Shaping a nanobody against a sulfur carrier protein

Our target is the molybdopterin synthase sulfur carrier subunit from Alphaproteobacteria: MKIIYFSWVRERIGINHEIINLPKDINNIEKLLDFLSHKGSGYKDALSNKKVLKFSVNFEFVDITHKIKNDDEIAIFPPVTGG

Our starting binder is a nanobody of 125 residues: QVQLQESGGGTVQPGGSLKLSCSAAPEITYNILRMGWFRQAPGQEREFVAGIIWESGFTYYADSVKGRFTISRDNAMNAVYLQMNSVKAEDTAVYYCAAIVADKPGSPSYLRRYWGQGTQVTVSS

Predicted starting complex, target first:
Amino acid sequence: MKIIYFSWVRERIGINHEIINLPKDINNIEKLLDFLSHKGSGYKDALSNKKVLKFSVNFEFVDITHKIKNDDEIAIFPPVTGG
Amino acid sequence: QVQLQESGGGTVQPGGSLKLSCSAAPEITYNILRMGWFRQAPGQEREFVAGIIWESGFTYYADSVKGRFTISRDNAMNAVYLQMNSVKAEDTAVYYCAAIVADKPGSPSYLRRYWGQGTQVTVSS
């Protein structure tokens, strides 16, 4: 699985992308965020407020319940402000 | 209005090469975050091929094309290219350009996704 981090999400995590082997029990965005949050304090800091983050799967904007597969490209964007 | 315009599709023999181009319209070029290529064969779902993170220039690929295809960009022209080498019959598809654009750097108010119209690539003897 390819994961891309943008803006302050990237800055807090410390890398702009990573490749992981998705655990079989992780099948949606919310579970992925919980998994990533355990990798370090920067991850926890960036990903703790799930409601404000924006997500894409293969360039499609999705919500936190969206199903994922190990061959997906995931992007995590900062909160949308103003409108 | 066409926001992304693909070109360069056509027929190519197995083992051959082809280069696709995608130009972004001026009204969407002010803050591109990512651009990429997707493809869709008849009766199949659209699948990711290659992408580029605009700020860093970092490129990434689907496993099925890694080592054979190369994505590149031209910042001055706001264009991306897909160099297809060692093509196979399974590469036959309509290829789509896509872009993710933000309204401002840092904390964007909203994000937009654009798709191109697609360009046909046919690999046949």

The site centers on target strands carrying Ile4, Phe6, Glu73 and Phe77. Around them lie the helical Arg10, Asn16 and His17, a loop from Asn58 to Phe61, and the tail around Val80. Every structure and outcome here is a model's prediction, untested by experiment. Nanobody residues are numbered sequentially, and each trial mutates the best design so far, the incumbent.

We begin with Arg34 to Lys in CDR1 and Glu55 to Tyr in CDR2. The predicted consequence is weakened binding. Neither the start nor this variant has a reliable placement on the target, so no contacts can explain the difference.

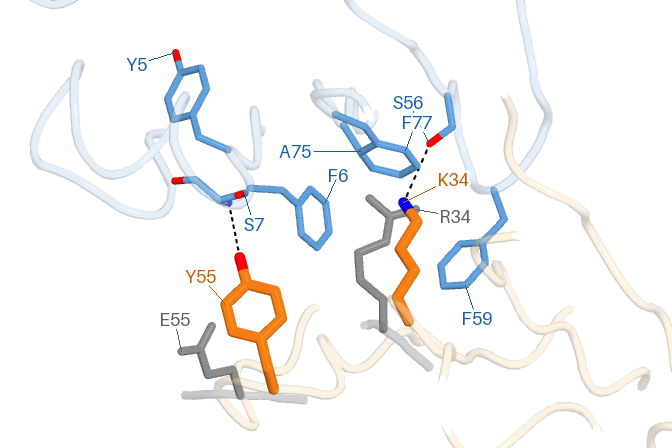
Arg34 to Lys and Glu55 to Tyr near target Phe6 and Phe59, with old side chains gray, new ones orange and target residues blue. Here and below, any dashes link polar atoms that lie close in one sampled model; only those that persist from model to model count as bonds in the text.

Next is Tyr60 to Asn in CDR2. Its predicted effect, judged against the incumbent, is neutral. With the binding mode still uncertain, we learn little about this ring, and we keep the start.

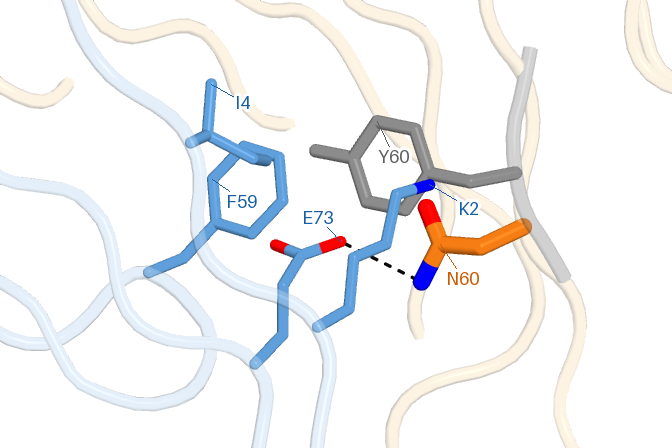
Tyr60 to Asn near target Lys2, Ile4 and Glu73.

Now pair Tyr60 to Asn with Gly36 to Leu in CDR1. The modelled hold on the target is weaker. Since Asn60 alone was neutral, suspicion falls on the bulky leucine, though we have no dependable structure to consult.

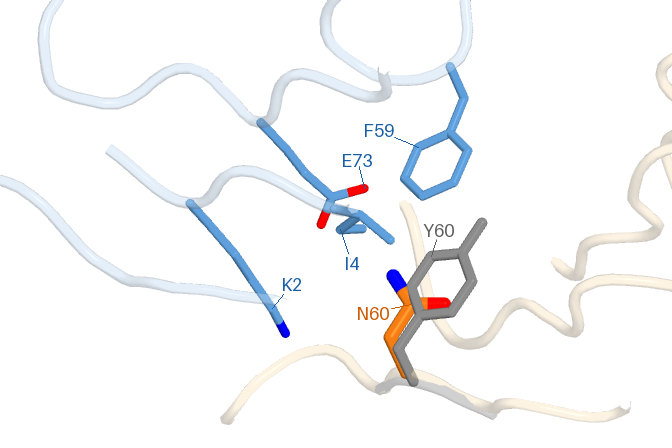
Tyr60 to Asn near target Ile4 and Glu73, with the old binder superimposed on the new pose.

With Ala99 to Ser and Ser109 to Thr, both in CDR3, predicted affinity is similar to the incumbent's. These modest changes leave the placement unresolved, and we set them aside.

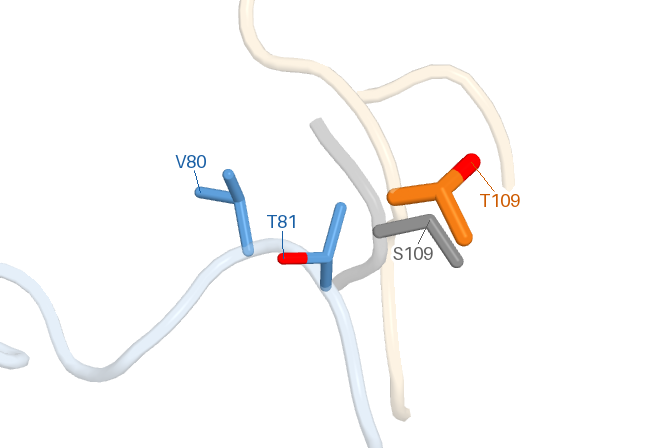
Ser109 to Thr near target Val80 and Thr81.

After Arg34 to Lys, Glu55 to Tyr and Ser56 to Asp together, the binder is predicted to gain affinity. A well-defined complex appears. Lys34 lies against target Phe6 and Phe59 and forms a salt bridge with Glu73. In CDR2, Tyr55 rests on target Arg10, and Asp56 hydrogen bonds to target Asn16. The first two mutations lost ground without Asp56, so the aspartate seems to tip the balance, at least in their company. All three carry forward.

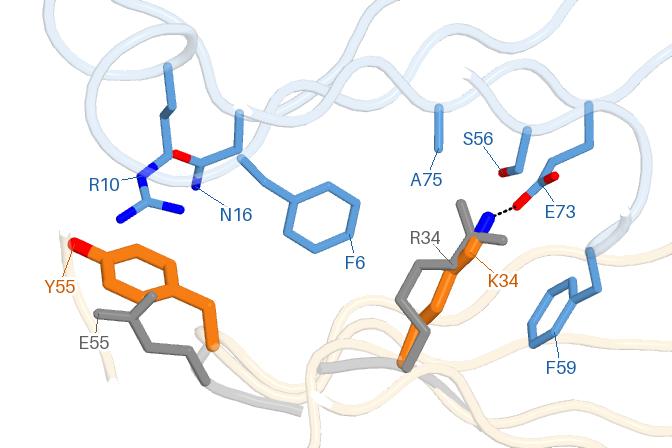
Arg34 to Lys and Glu55 to Tyr with target Phe6, Arg10, Asn16, Phe59 and Glu73.

Now take Arg113 to Asn in CDR3. We would expect this variant to bind more tightly than the incumbent. Both side chains hydrogen bond to the backbone of target Phe59 and lean on Phe61, but a salt bridge to target Glu60 becomes a neutral hydrogen bond. The binder's Trp115 gains packing on Glu60, while its Pro108 leaves target Pro78. Perhaps the shorter side chain lets this edge sit closer. We keep Asn113.

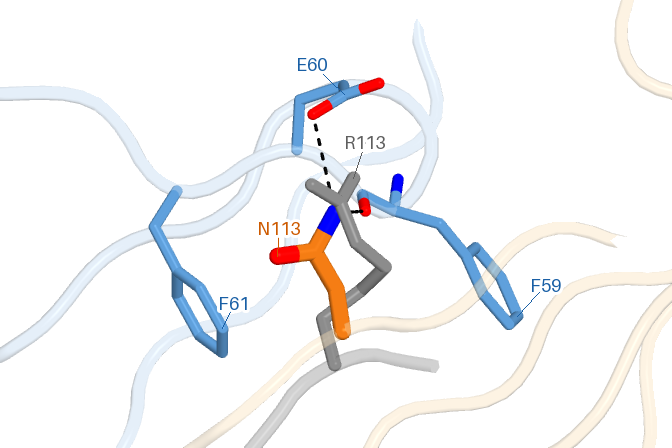
Arg113 to Asn with target Phe59, Glu60 and Phe61.

For Met35 to Ile in CDR1, the computed consequence is preserved binding. Either side chain only grazes target Phe59, so there seems little to gain, and methionine stays.

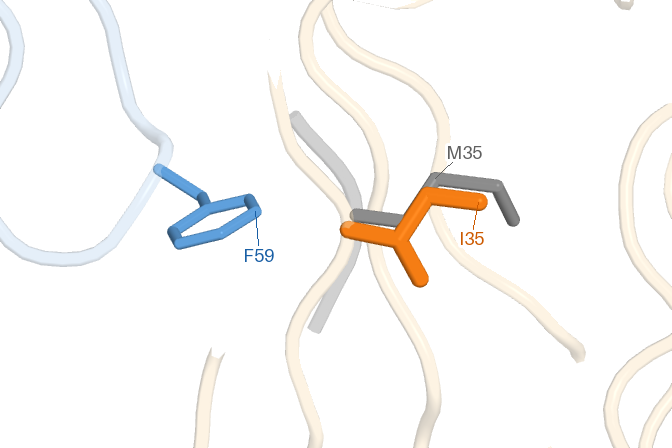
Met35 to Ile beside target Phe59.

The effect of Tyr110 to Arg in CDR3 is predicted to be neutral. Tyrosine packs against target Val80, whereas arginine just brushes it, suggesting that this contact contributes little. The incumbent stands.

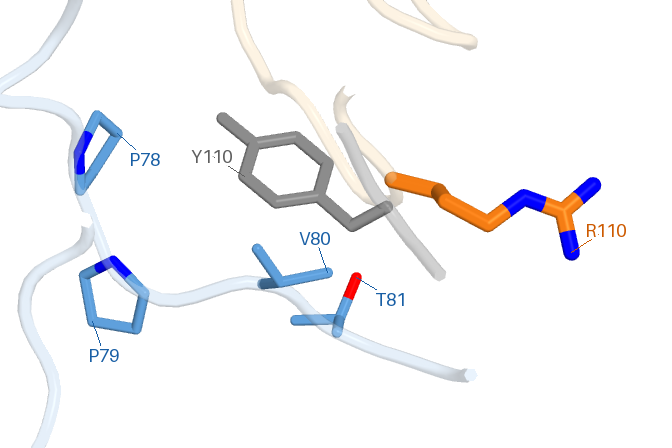
Tyr110 to Arg near target Pro78, Pro79, Val80 and Thr81.

The next trial combines Asp56 to Gln, Tyr60 to Phe and, in CDR3, Ile100 to Leu. The predicted hold is far weaker, and the variant has no reliable placement. In the incumbent, Asp56 bonds to target Asn16. Tyr60 covers target Lys2, Ile4 and Glu73 and hydrogen bonds to that glutamate, which phenylalanine cannot do. Ile100 nestles against target Phe59, Phe61 and Phe77, where leucine's different branching might fit poorly. Any of the three could be responsible.

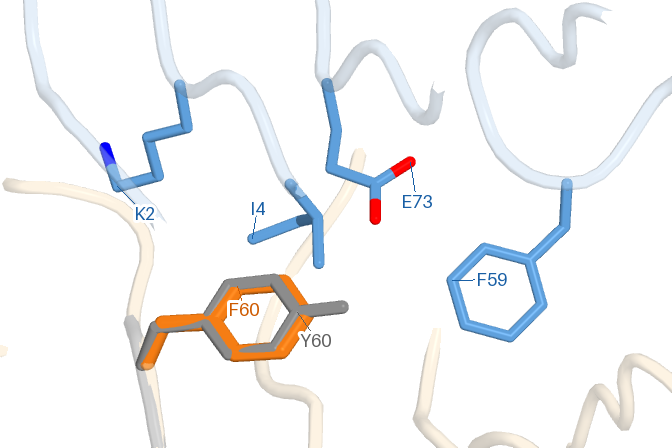
Tyr60 to Phe near target Lys2, Ile4 and Glu73, with the variant overlaid on the earlier pose.

With Tyr60 to Leu and Tyr110 to Ile, computed affinity is far lower than the incumbent's. Again the binding mode becomes uncertain. Position 110 has already tolerated arginine, so the likelier cause is losing Tyr60's ring and its bond to target Glu73, although this pair does not isolate it.

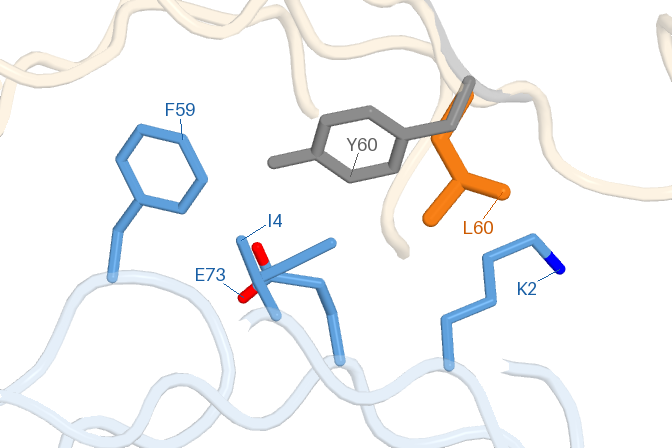
Tyr60 to Leu near target Lys2, Ile4 and Glu73, with the variant overlaid on the earlier pose.

After Ile53 to Thr in CDR2 and Tyr110 to Leu, the model predicts about the same affinity. Ile53's packing on target Ile4 gives way to light contact with Ile4 and Phe6, and Leu110 makes no lasting contact. Tyr110 again looks dispensable, but we adopt neither change.

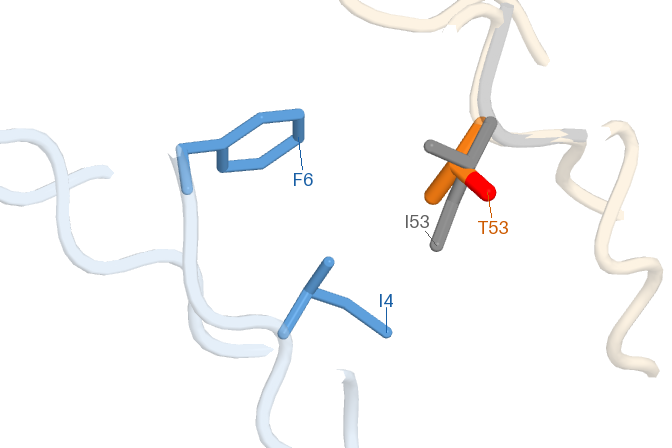
Ile53 to Thr beside target Ile4 and Phe6.

Consider Lys34 to Asn with Ile100 to Arg. We would expect this variant to bind more weakly. Asn34 keeps target Phe59 but loses Phe6 and the Glu73 salt bridge. Arg100 picks up that bridge and bonds to the target's Ser56, still touching Phe59 and Phe77 but no longer Phe61. The binder's Asn113 and Trp115 also lose their hydrogen bonds to target Glu60. Moving the charge apparently fails to repay these losses.

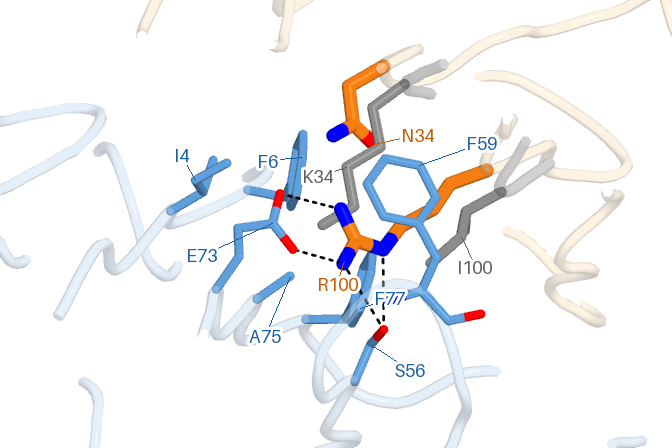
Lys34 to Asn and Ile100 to Arg with target Phe6, Ser56, Phe59, Glu73 and Phe77.

For Gly36 to Met, the predicted consequence is greatly weakened binding. Glycine makes only glancing contact with target Phe59, yet with methionine no convincing complex emerges. There may simply be no room for a side chain.

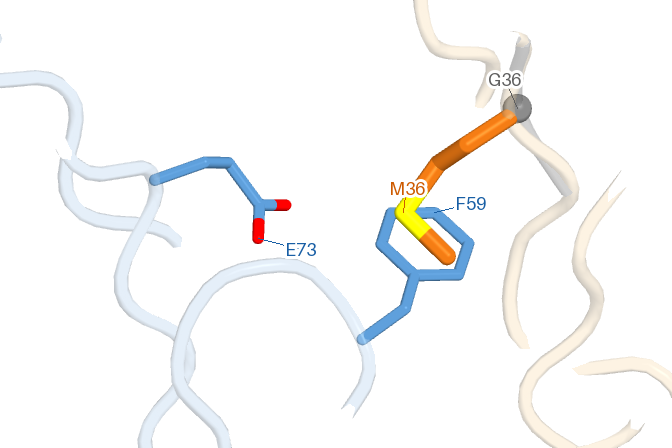
Gly36 to Met near target Phe59 and Glu73, with the variant overlaid on the earlier pose.

The modelled effect of Gly36 to Pro is a large reduction in binding. The placement is again unreliable. Proline restricts the backbone and, like leucine and methionine, adds bulk, so glycine's smallness is plausibly what matters.

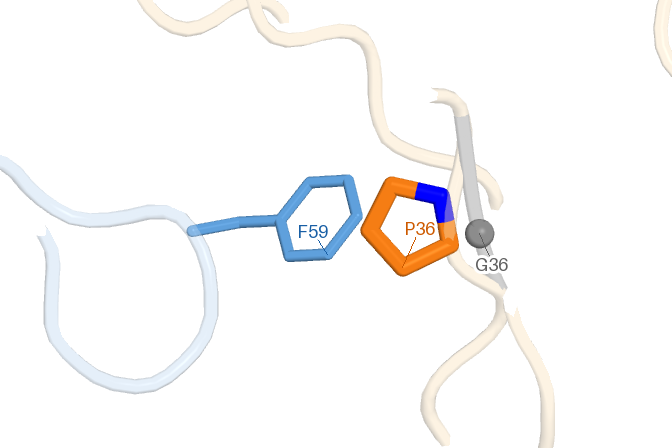
Gly36 to Pro near target Phe59, with the variant overlaid on the earlier pose.

In the Ile53 to Val variant, the predicted hold is stronger. Valine packs on target Phe6 as well as Ile4. Nearby, the binder's Tyr55 gains contact with Phe6 and hydrogen bonds to the backbone of target Tyr5 and Asn16. Removing one carbon may let CDR2 settle closer, while the similarly sized but polar threonine may suit this greasy patch less well. Val53 joins the incumbent.

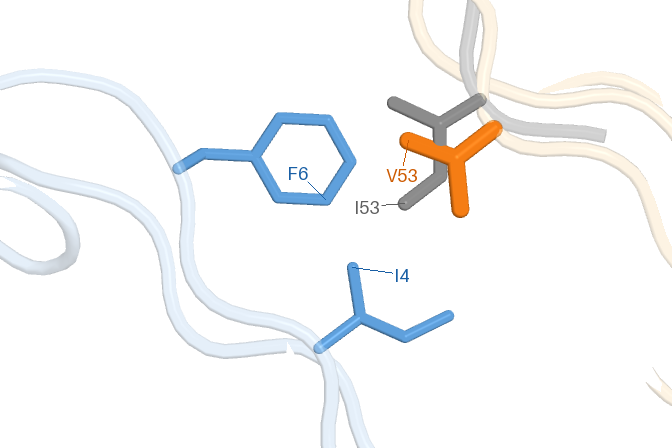
Ile53 to Val beside target Ile4 and Phe6.

With Asp56 to Ser, restoring the original residue, predicted affinity is far lower. Aspartate by now hydrogen bonds to both target Asn16 and His17, while serine holds neither. The binder's Tyr55 also loses both backbone bonds and its packing on Asn16. The carboxylate seems to anchor this part of the loop, so it stays.

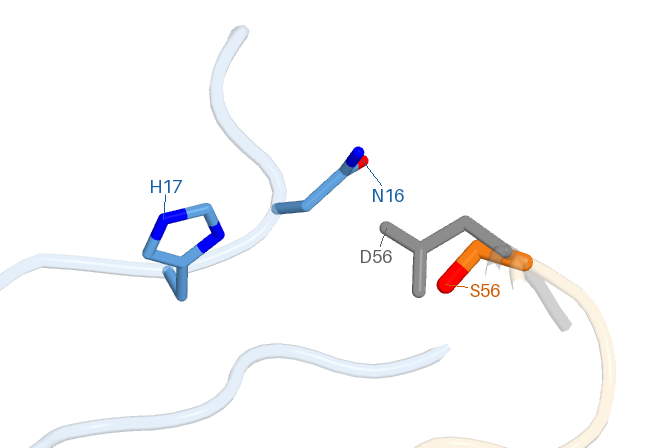
Asp56 to Ser beside target Asn16 and His17.

After Leu33 to Tyr in CDR1, together with Tyr60 to Phe and Ile100 to Leu, we get a large predicted loss of affinity. No dependable placement remains. Leu33 normally packs against target Phe6 and Phe77, where tyrosine could be too large. But the other two mutations also featured in an earlier steep loss, so we cannot single out Tyr33.

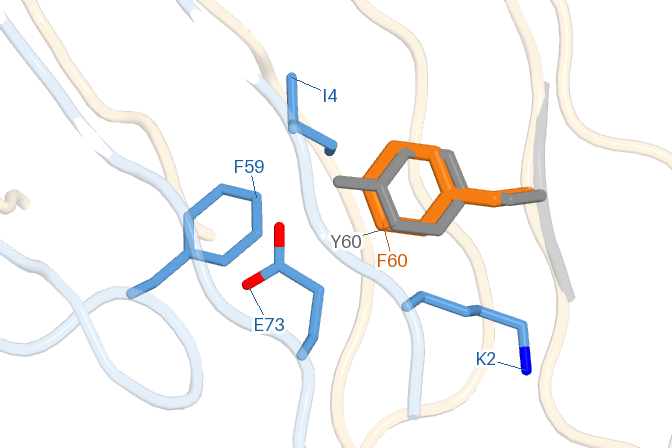
Tyr60 to Phe near target Lys2, Ile4 and Glu73, with the variant overlaid on the earlier pose.

Now take Asn31 to Gly in CDR1 with Phe58 to Tyr in CDR2. We would expect tighter binding than the incumbent's. Position 31 has no persistent target contact either way, while Tyr58 keeps the packing on target His17 and adds Ile4. That broader coverage may help, but so might glycine's flexibility. Both carry forward.

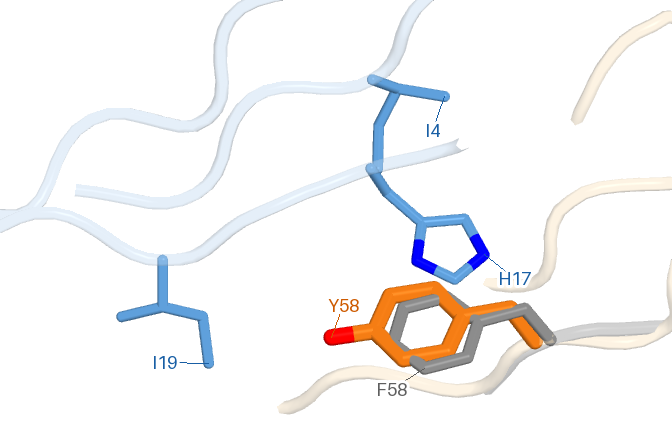
Phe58 to Tyr with target Ile4, His17 and Ile19.

For Arg112 to Glu in CDR3, the predicted consequence is preserved binding. Both residues merely skim target Phe61, which may be why reversing the charge matters so little. Arginine stays.

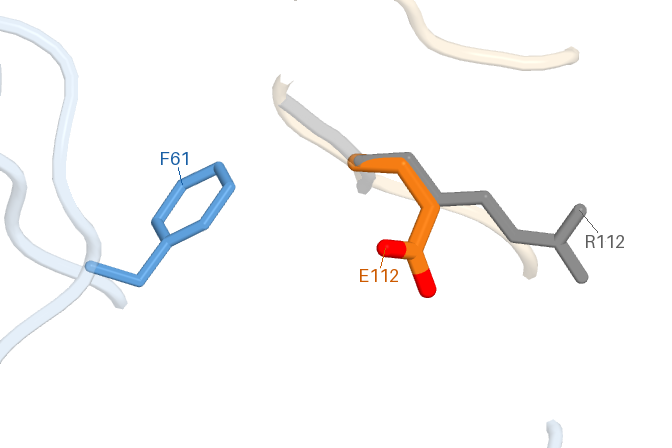
Arg112 to Glu beside target Phe61.

The best design therefore carries Gly31, Lys34, Val53, Tyr55, Asp56, Tyr58 and Asn113. It has a confidently modelled interface and is predicted to bind far better than the start: QVQLQESGGGTVQPGGSLKLSCSAAPEITYGILKMGWFRQAPGQEREFVAGIVWYDGYTYYADSVKGRFTISRDNAMNAVYLQMNSVKAEDTAVYYCAAIVADKPGSPSYLRNYWGQGTQVTVSS

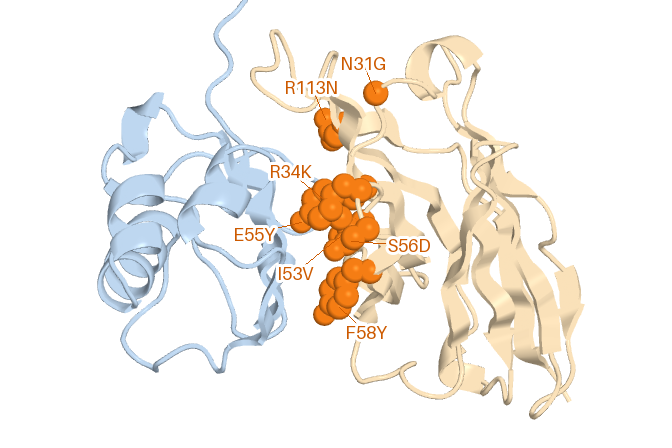
The final complex, with the target pale blue, the binder pale orange and side chains that differ from the start as orange spheres.

So what does this target want? The predictions favor compact hydrophobic side chains against its exposed nonpolar surface: the binder's Leu33 on Phe6 and Phe77, Val53 on Ile4 and Phe6, and Ile100 on Phe59, Phe61 and Phe77. Binder Leu111, Phe38 and Ala98 extend that cover, though no trial varies them.

Around this core, the predictions favor well-placed polar groups. The clearest is the binder's Asp56, facing target Asn16 and His17. Binder Lys34 and Tyr60 both engage target Glu73, Tyr55 bonds to the target backbone, and Tyr58 spans target Ile4 and His17. At target Glu60, the short, neutral Asn113 is preferred to arginine, with the binder's Trp115 alongside.

The predictions argue against replacing the binder's Gly36 with anything bulky, giving up Asp56, or moving the positive charge from position 34 to 100. Changing Tyr60 or Ile100 in the established interface also looks risky, although that evidence comes only from combined mutations. Binder positions 35, 110 and 112 appear tolerant, but offer no predicted gain in these trials.